The target is a lipocalin-like domain-containing protein from Flavobacteriaceae.

Target sequence: MFPLWGLGGLLVSCNNDDNNSQNPIDLLPPMTTTGENTIGCLVNGEPFTDSGLMNNFYQFVNGEYFLAINMQRGFSNDFEDASISIRRIEVHEGETYILNNNSIQNDFTGGSAGYVFSNSIESGEFETNQNYFGSITFTRFDTQNQIMSGTFEFQAEEITTGEIINITNGRFDLTFTN

Starting minibinder sequence: MRFRARMFVMVNGEVEFVTAVLREDDGVVTLVVTDSQGNELEVEEAEIDLKNGSVRVKIKPEN

Modelled complex:
């Protein structure tokens, strides 16, 4: 033997059933197309879903189209936000748009995306650019019922440190305003 | 409740990409809008529709 009294206790602590390989994708909203107002993705493999006030637009301004998708969760100084925008492009169902612009610039046509987090220890602001980018695909884009649904993914670079974040398995099913 | 959104607004006839945040200070909640360079813009009026998840803001024209 032995013994391990710790063995009994260690057996309890060693059973690791909490690391059940449940796929983190299973924690994301299902890919519906009925305007359920859901959005989620993996941030470096960790699930992130919206729990805040939705604010999604497809606007026609000065003869041009502008789209924005926002998601957020958290509270006070412990939060996460992500956003996707498409500038000066009329969006159509079934199409994919590249997210390779940095949102700080105003004079581009195309897509951009970003991710921001903050907690009591650190914060970060990540933007797409020509080196770290992604795409968004609209599987439904219905301006009569004001529903947009689809998928997204992108890499983004922290504006100060150059750290790279990977946003994967993005999906959305949203209502939007003009 | 937490609100932060990146959105498009009209500033002096041009479309700008901004960040809008609800900020609480001494029990007063205000909508703070900053441009892509970090400058705070003066909000002339705002329409917030919490049920439909939309925020529209009008930025005060610069002189």
């Amino acid at each position: 033997m032995f013994p391990l009294w710790g063995l009994g206790g260690l057996l309890v602590s060693c059973n690791n059933d909490d690391n059940n390989s449940q796929n983190p994708i299973d924690l994301l909203p299902p890919m519906t197309t009925t305007g359920e107002n859901t959005i989620g993705c993996l941030v470096n493999g960790e699930p992130f879903t919206d729990s805040g006030l939705m604010n999604n637009f497809y606007q026609f301004v000065n003869g041009e189209y502008f789209l924005a998708i926002n998601m957020q969760r958290g509270f006070s100084n412990d939060f996460e936000d992500a956003s996707i925008s498409i500038r000066r492009i009329e969006v159509h169902e079934g199409e994919t748009y590249i997210l390779n612009n940095n949102s700080i610039q105003n004079d581009f046509t195309g897509g951009s995306a970003g991710y921001v987090f903050s907690n009591s220890i650190e914060s970060g602001e990540f933007e797409t650019n020509q080196n770290y980018f992604g795409s968004i695909t609209f599987t439904r884009f219905d301006t009569q019922n004001q529903i947009m649904s689809g998928t997204f993914e992108f890499q983004a670079e922290e504006i100060t440190t150059g750290e790279i974040i990977n946003i994967t398995n993005g999906r959305f099913d949203l209502t939007f305003t003009n | 409740m937490r609100f932060r959104a990146r959105m498009f607004v009209m500033v002096n006839g041009e479309v700008e990409f901004v960040t809008a945040v609800l900020r609480e200070d001494d029990g007063v909640v205000t909508l703070v809008v900053t441009d892509s360079q970090g400058n705070e813009l003066e909000v002339e009026e705002a329409e917030i529709d919490l049920k439909n998840g939309s925020v529209r803001v009008k930025i005060k024209p610069e002189n």

All structures and outcomes here are computed rather than measured, with each effect judged by comparing predicted interfaces.

## Step 1: R2→Y and V15→N

With R2→Y and V15→N, the binder ends up with far worse predicted binding than the start. Binder R2 had formed a salt bridge with target D81, and V15 had rested against target V61 and F66. The variant cannot be placed reliably, and losing either the charge or the nonpolar contact could be responsible.

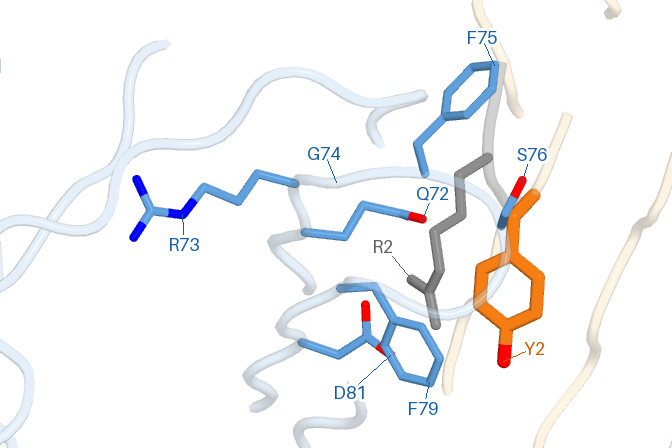
R2→Y overlaid on the earlier pose near target Q72, F79 and D81, with the old side chain gray, the new one orange and target residues blue. In every panel, a dashed line is a polar contact in that particular model; the discussion ignores those that don't recur across predictions.

## Step 2: V15→W and G53→N

With V15→W and G53→N, the binder is expected to bind much less tightly, and no trustworthy pose emerges. Tryptophan may crowd target V61 and F66, or replacing glycine may disturb its backbone pairing with target N55.

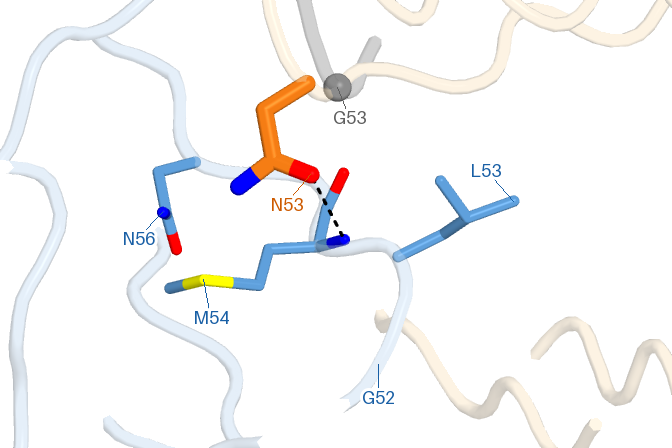
G53→N near target G52, L53 and M54.

## Step 3: M10→Q and R56→V

The model suggests that M10→Q and R56→V leave affinity about where it was. Binder Q10 settles against target V61, which methionine only grazed, while V56 loses arginine's hydrogen bond to the target N178 backbone. These changes may cancel, or neither may matter much. The start remains the best design so far.

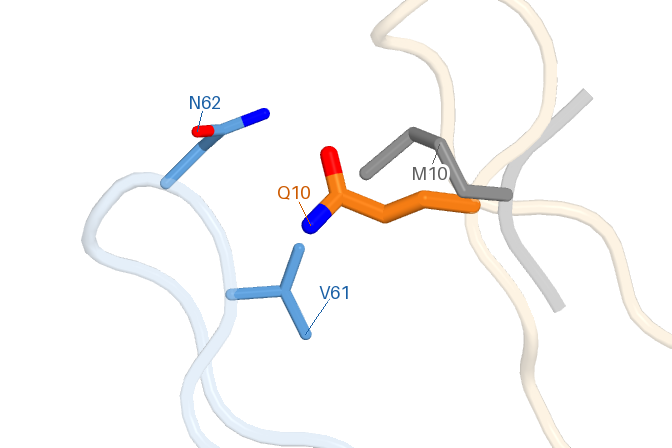
M10→Q beside target V61 and N62.

## Step 4: F8→G

Our model suggests that F8→G severely hinders recognition of the target. The ring had lain against target F66, S85 and R87, and without it the binder has no dependable placement. That points to F8 as an anchor, though glycine may also loosen the binder's first strand.

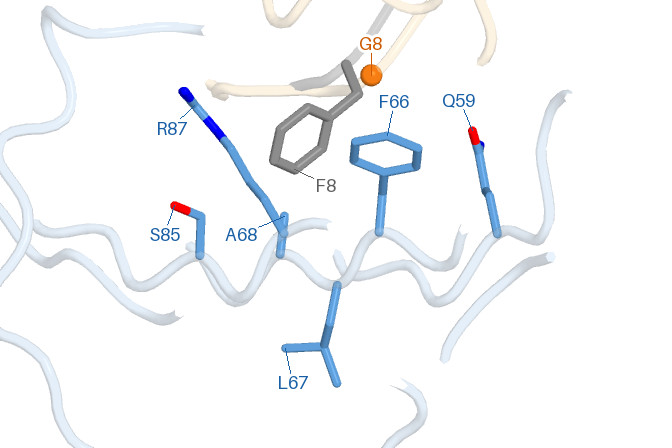
F8→G among target F66, L67, S85 and R87.

## Step 5: F8→R and S54→N

If F8→R and S54→N are made, predicted binding is far poorer, and the pose is uncertain. Arginine would replace the ring with a positive charge near target R87, a plausible mismatch. Binder S54 had touched target T177, so that mutation may contribute too.

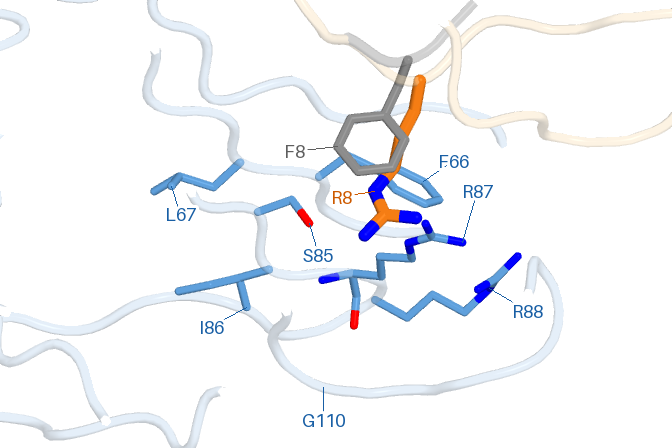
F8→R overlaid on the earlier pose near target F66, S85 and R87.

## Step 6: S36→A and N52→K

The sequence containing S36→A and N52→K is predicted to bind more tightly. Binder A36 still leans on target I104, without serine's hydrogen bond to its backbone. K52 brushes target M54, whereas asparagine had no stable partner. Hydrogen bonds also disappear elsewhere, so the contacts do not readily explain the gain. Both mutations are carried forward.

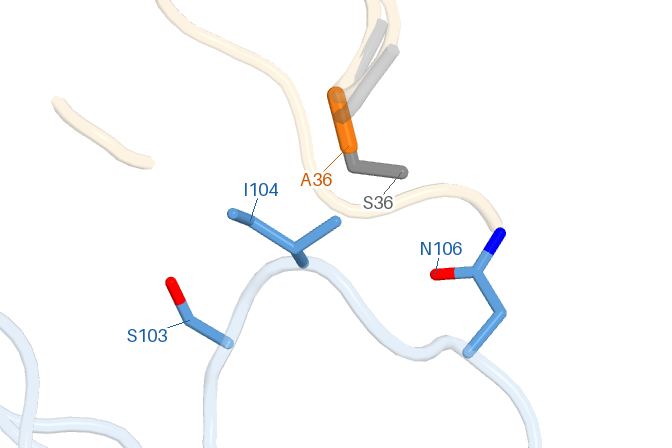
S36→A beside target S103, I104 and N106.

## Step 7: F3→R

As for F3→R, the binder ends up binding better in the prediction. Phenylalanine had sat against target L53 and N55, while arginine only skims target G52, L53 and Q72. Elsewhere, contact with target F57 passes from binder F8 to R56. Perhaps the ring at position 3 fitted awkwardly and removing it lets the binder settle. This becomes the best design so far.

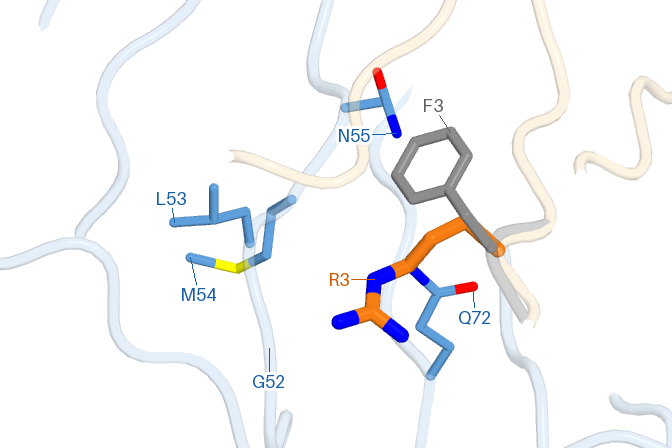
F3→R near target G52, L53, N55 and Q72.

## Step 8: R3→I and F17→L

With R3→I and F17→L, the binder is expected to bind more tightly. Binder I3 restores contact with target L53, using a nonpolar, β-branched side chain suited to a strand. L17 keeps target S85 but gives up the ring's contacts with R87 and S103. Binder F8 also reaches target L67, and K52 pairs its backbone with that of target M54. Neither mutation can be credited alone, and both join A36 and K52 in the best design so far.

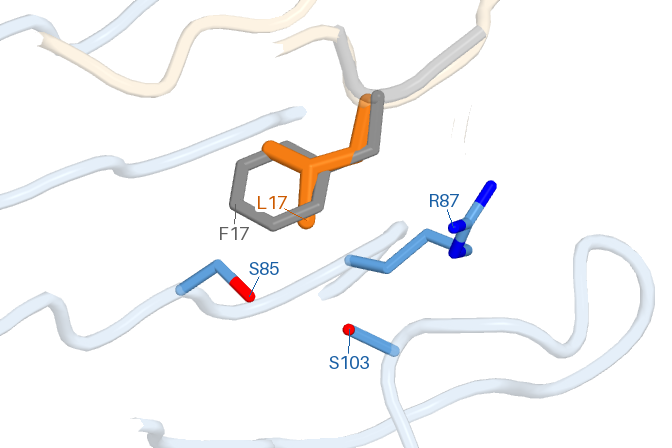
F17→L beside target S85, R87 and S103.

## Step 9: I3→L and M7→I

The model suggests that I3→L and M7→I leave affinity lower than before. Binder L3 scarcely reaches target L53, although I7 retains methionine's contact with target F57. Backbone hydrogen bonds from binder R2 to target Q72 and from G53 to target N55 are lost, suggesting a shift in seating. Neither mutation is kept.

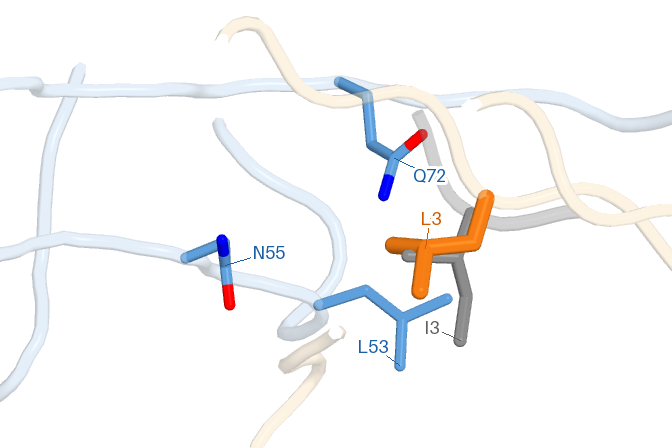
I3→L near target L53, N55 and Q72.

## Step 10: R4→T and R6→L

Our model suggests that R4→T and R6→L greatly hinder recognition. Both positions keep their backbone hydrogen bonds, but the salt bridges from binder R4 to target D81 and from R6 to target E127 vanish, as does R6's hydrogen bond to target S103. Threonine's added hydrogen bond to target Q72 seems a poor substitute for that charge pairing.

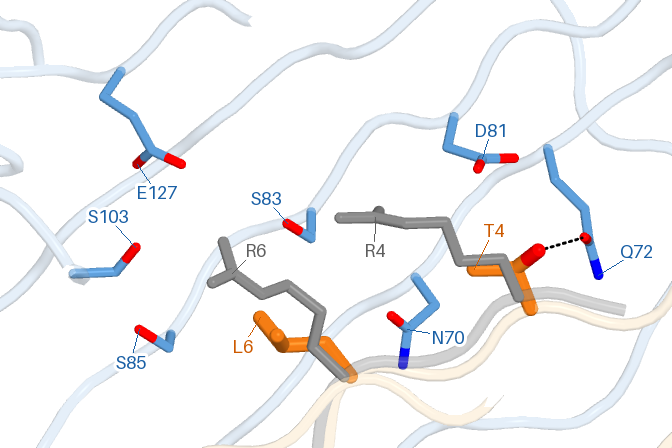
R4→T and R6→L near target Q72, D81, S103 and E127.

## Step 11: R6→E and K52→I

If R6→E and K52→I are made, binding is expected to be much poorer, with no convincing pose. Glutamate would put a negative charge near target E127, so repulsion is a reasonable guess. Binder K52 had rested on target M54, and its replacement may also matter.

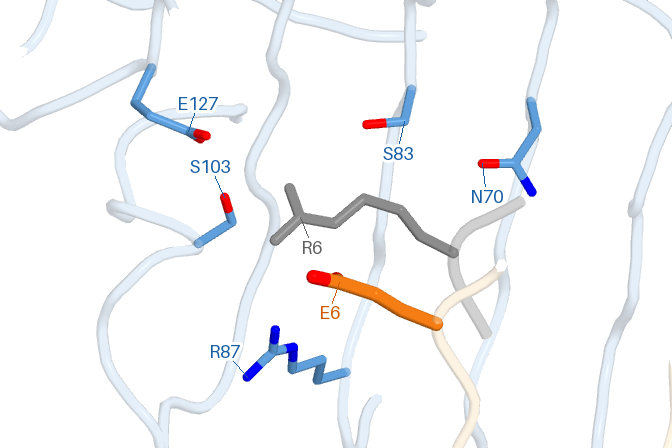
R6→E near target N70, S103 and E127.

## Step 12: R6→L and F8→Y

The sequence containing R6→L and F8→Y is predicted to bind far more loosely. Binder Y8 preserves the ring's packing and gains a hydrogen bond to target S85, while losing its backbone bond to target Q59. L6 again lacks arginine's links to target E127 and S103. That shared loss casts suspicion on leucine without clearing tyrosine.

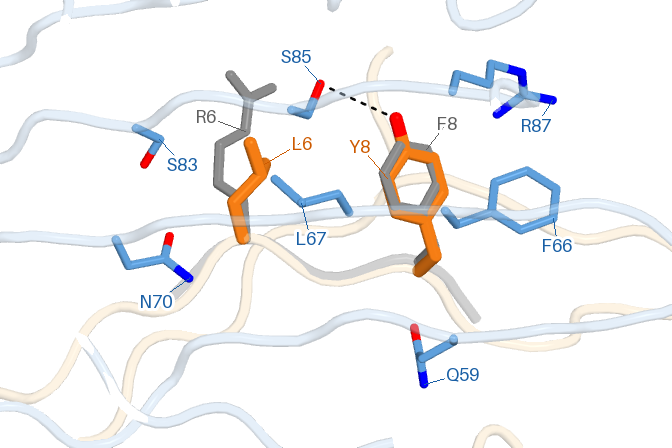
R6→L and F8→Y near target F66, N70, S83 and S85.

## Step 13: I3→L and A5→V

As for I3→L and A5→V, predicted binding ends up about as good as before. Binder L3 holds on to target L53 this time, and V5 extends from target N55 to F57, but K52 loses its hold on target M54. Leucine thus appears tolerable here, though neither mutation is kept.

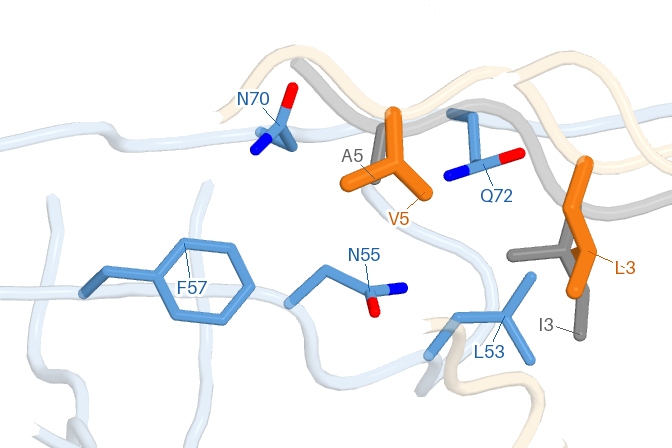
I3→L and A5→V beside target L53, N55 and F57.

## Step 14: R6→H

With R6→H, the binder is expected to bind much less tightly, and its position becomes uncertain. This single mutation isolates binder R6. Histidine is shorter and mostly uncharged, so it probably cannot replace the salt bridge to target E127, a limitation shared by leucine and glutamate.

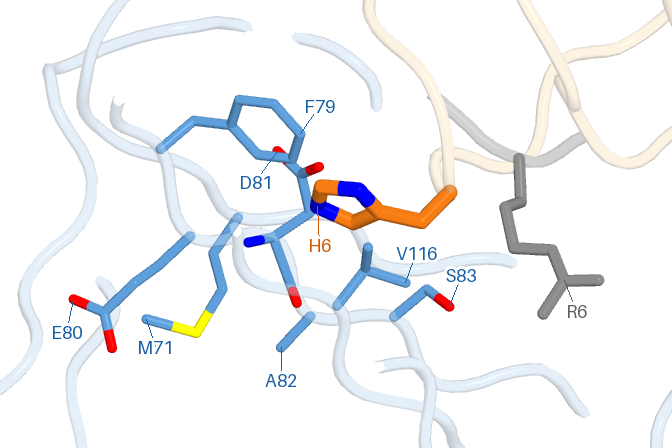
R6→H overlaid on the earlier pose, with target F79, D81, S83 and V116.

## Step 15: R23→S and R56→H

The model suggests that R23→S and R56→H lower affinity. Binder position 23 only grazes target S76 either way. H56 stays against target F57 but loses arginine's hydrogen bonds to target T177 and N178, a possible cause. Replacing R56 was tolerated in step 3, but it was less engaged then and the accompanying mutation differed.

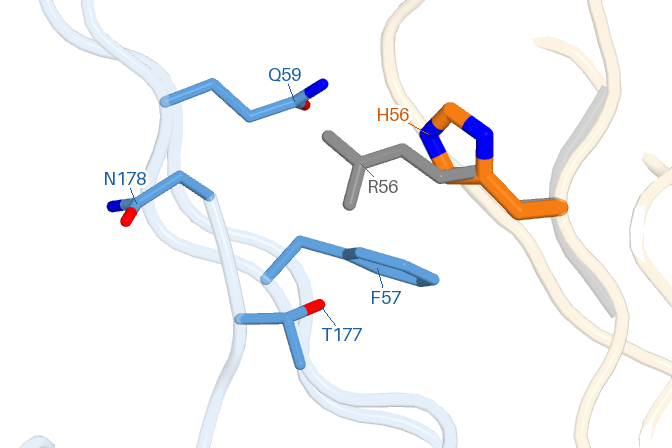
R56→H near target F57, T177 and N178.

## Step 16: R23→N

Our model suggests that R23→N has little effect on recognition, and it is not kept. Asparagine, like arginine, hardly meets target S76. This makes R56→H the likelier cause of the previous loss, although serine was never tried alone.

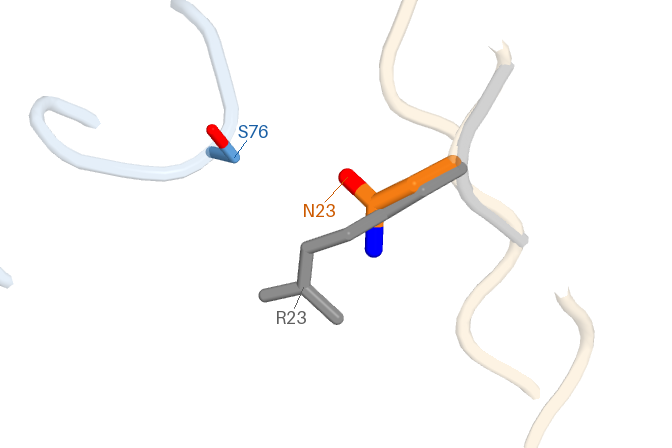
R23→N beside target S76.

## What this target wants from a binder

The best design overall comes from step 8. It carries F3→I, F17→L, S36→A and N52→K, and has a confidently modelled interface and far better predicted binding than the start.

Final sequence: MRIRARMFVMVNGEVELVTAVLREDDGVVTLVVTDAQGNELEVEEAEIDLKKGSVRVKIKPEN

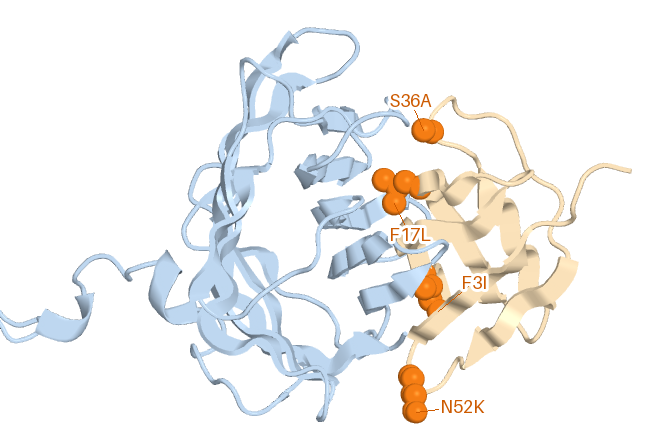
The final complex, with the target pale blue, the binder pale orange and side chains that differ from the start as orange spheres.

The predictions favor a first binder strand that hydrogen-bonds through its backbone to target Q59, N70 and Q72 and offers positive charges to the target's acids. The clearest preferences are arginine at position 6, facing target E127, and phenylalanine at 8, against target F66, L67, S85 and R87. Binder R2 and R4 pair with target D81, V15 covers target V61 and F66, and G53 bonds to target N55. These look worth keeping, as does R56 near target T177 and N178, though each was changed only alongside another mutation.

The predictions also favor an aliphatic pair, I3 and L17, over the original rings, and A36 together with K52 in the binder's loops. Position 23 appears more forgiving. They argue most strongly against neutralizing or reversing the charge at binder position 6 and against removing the ring at position 8.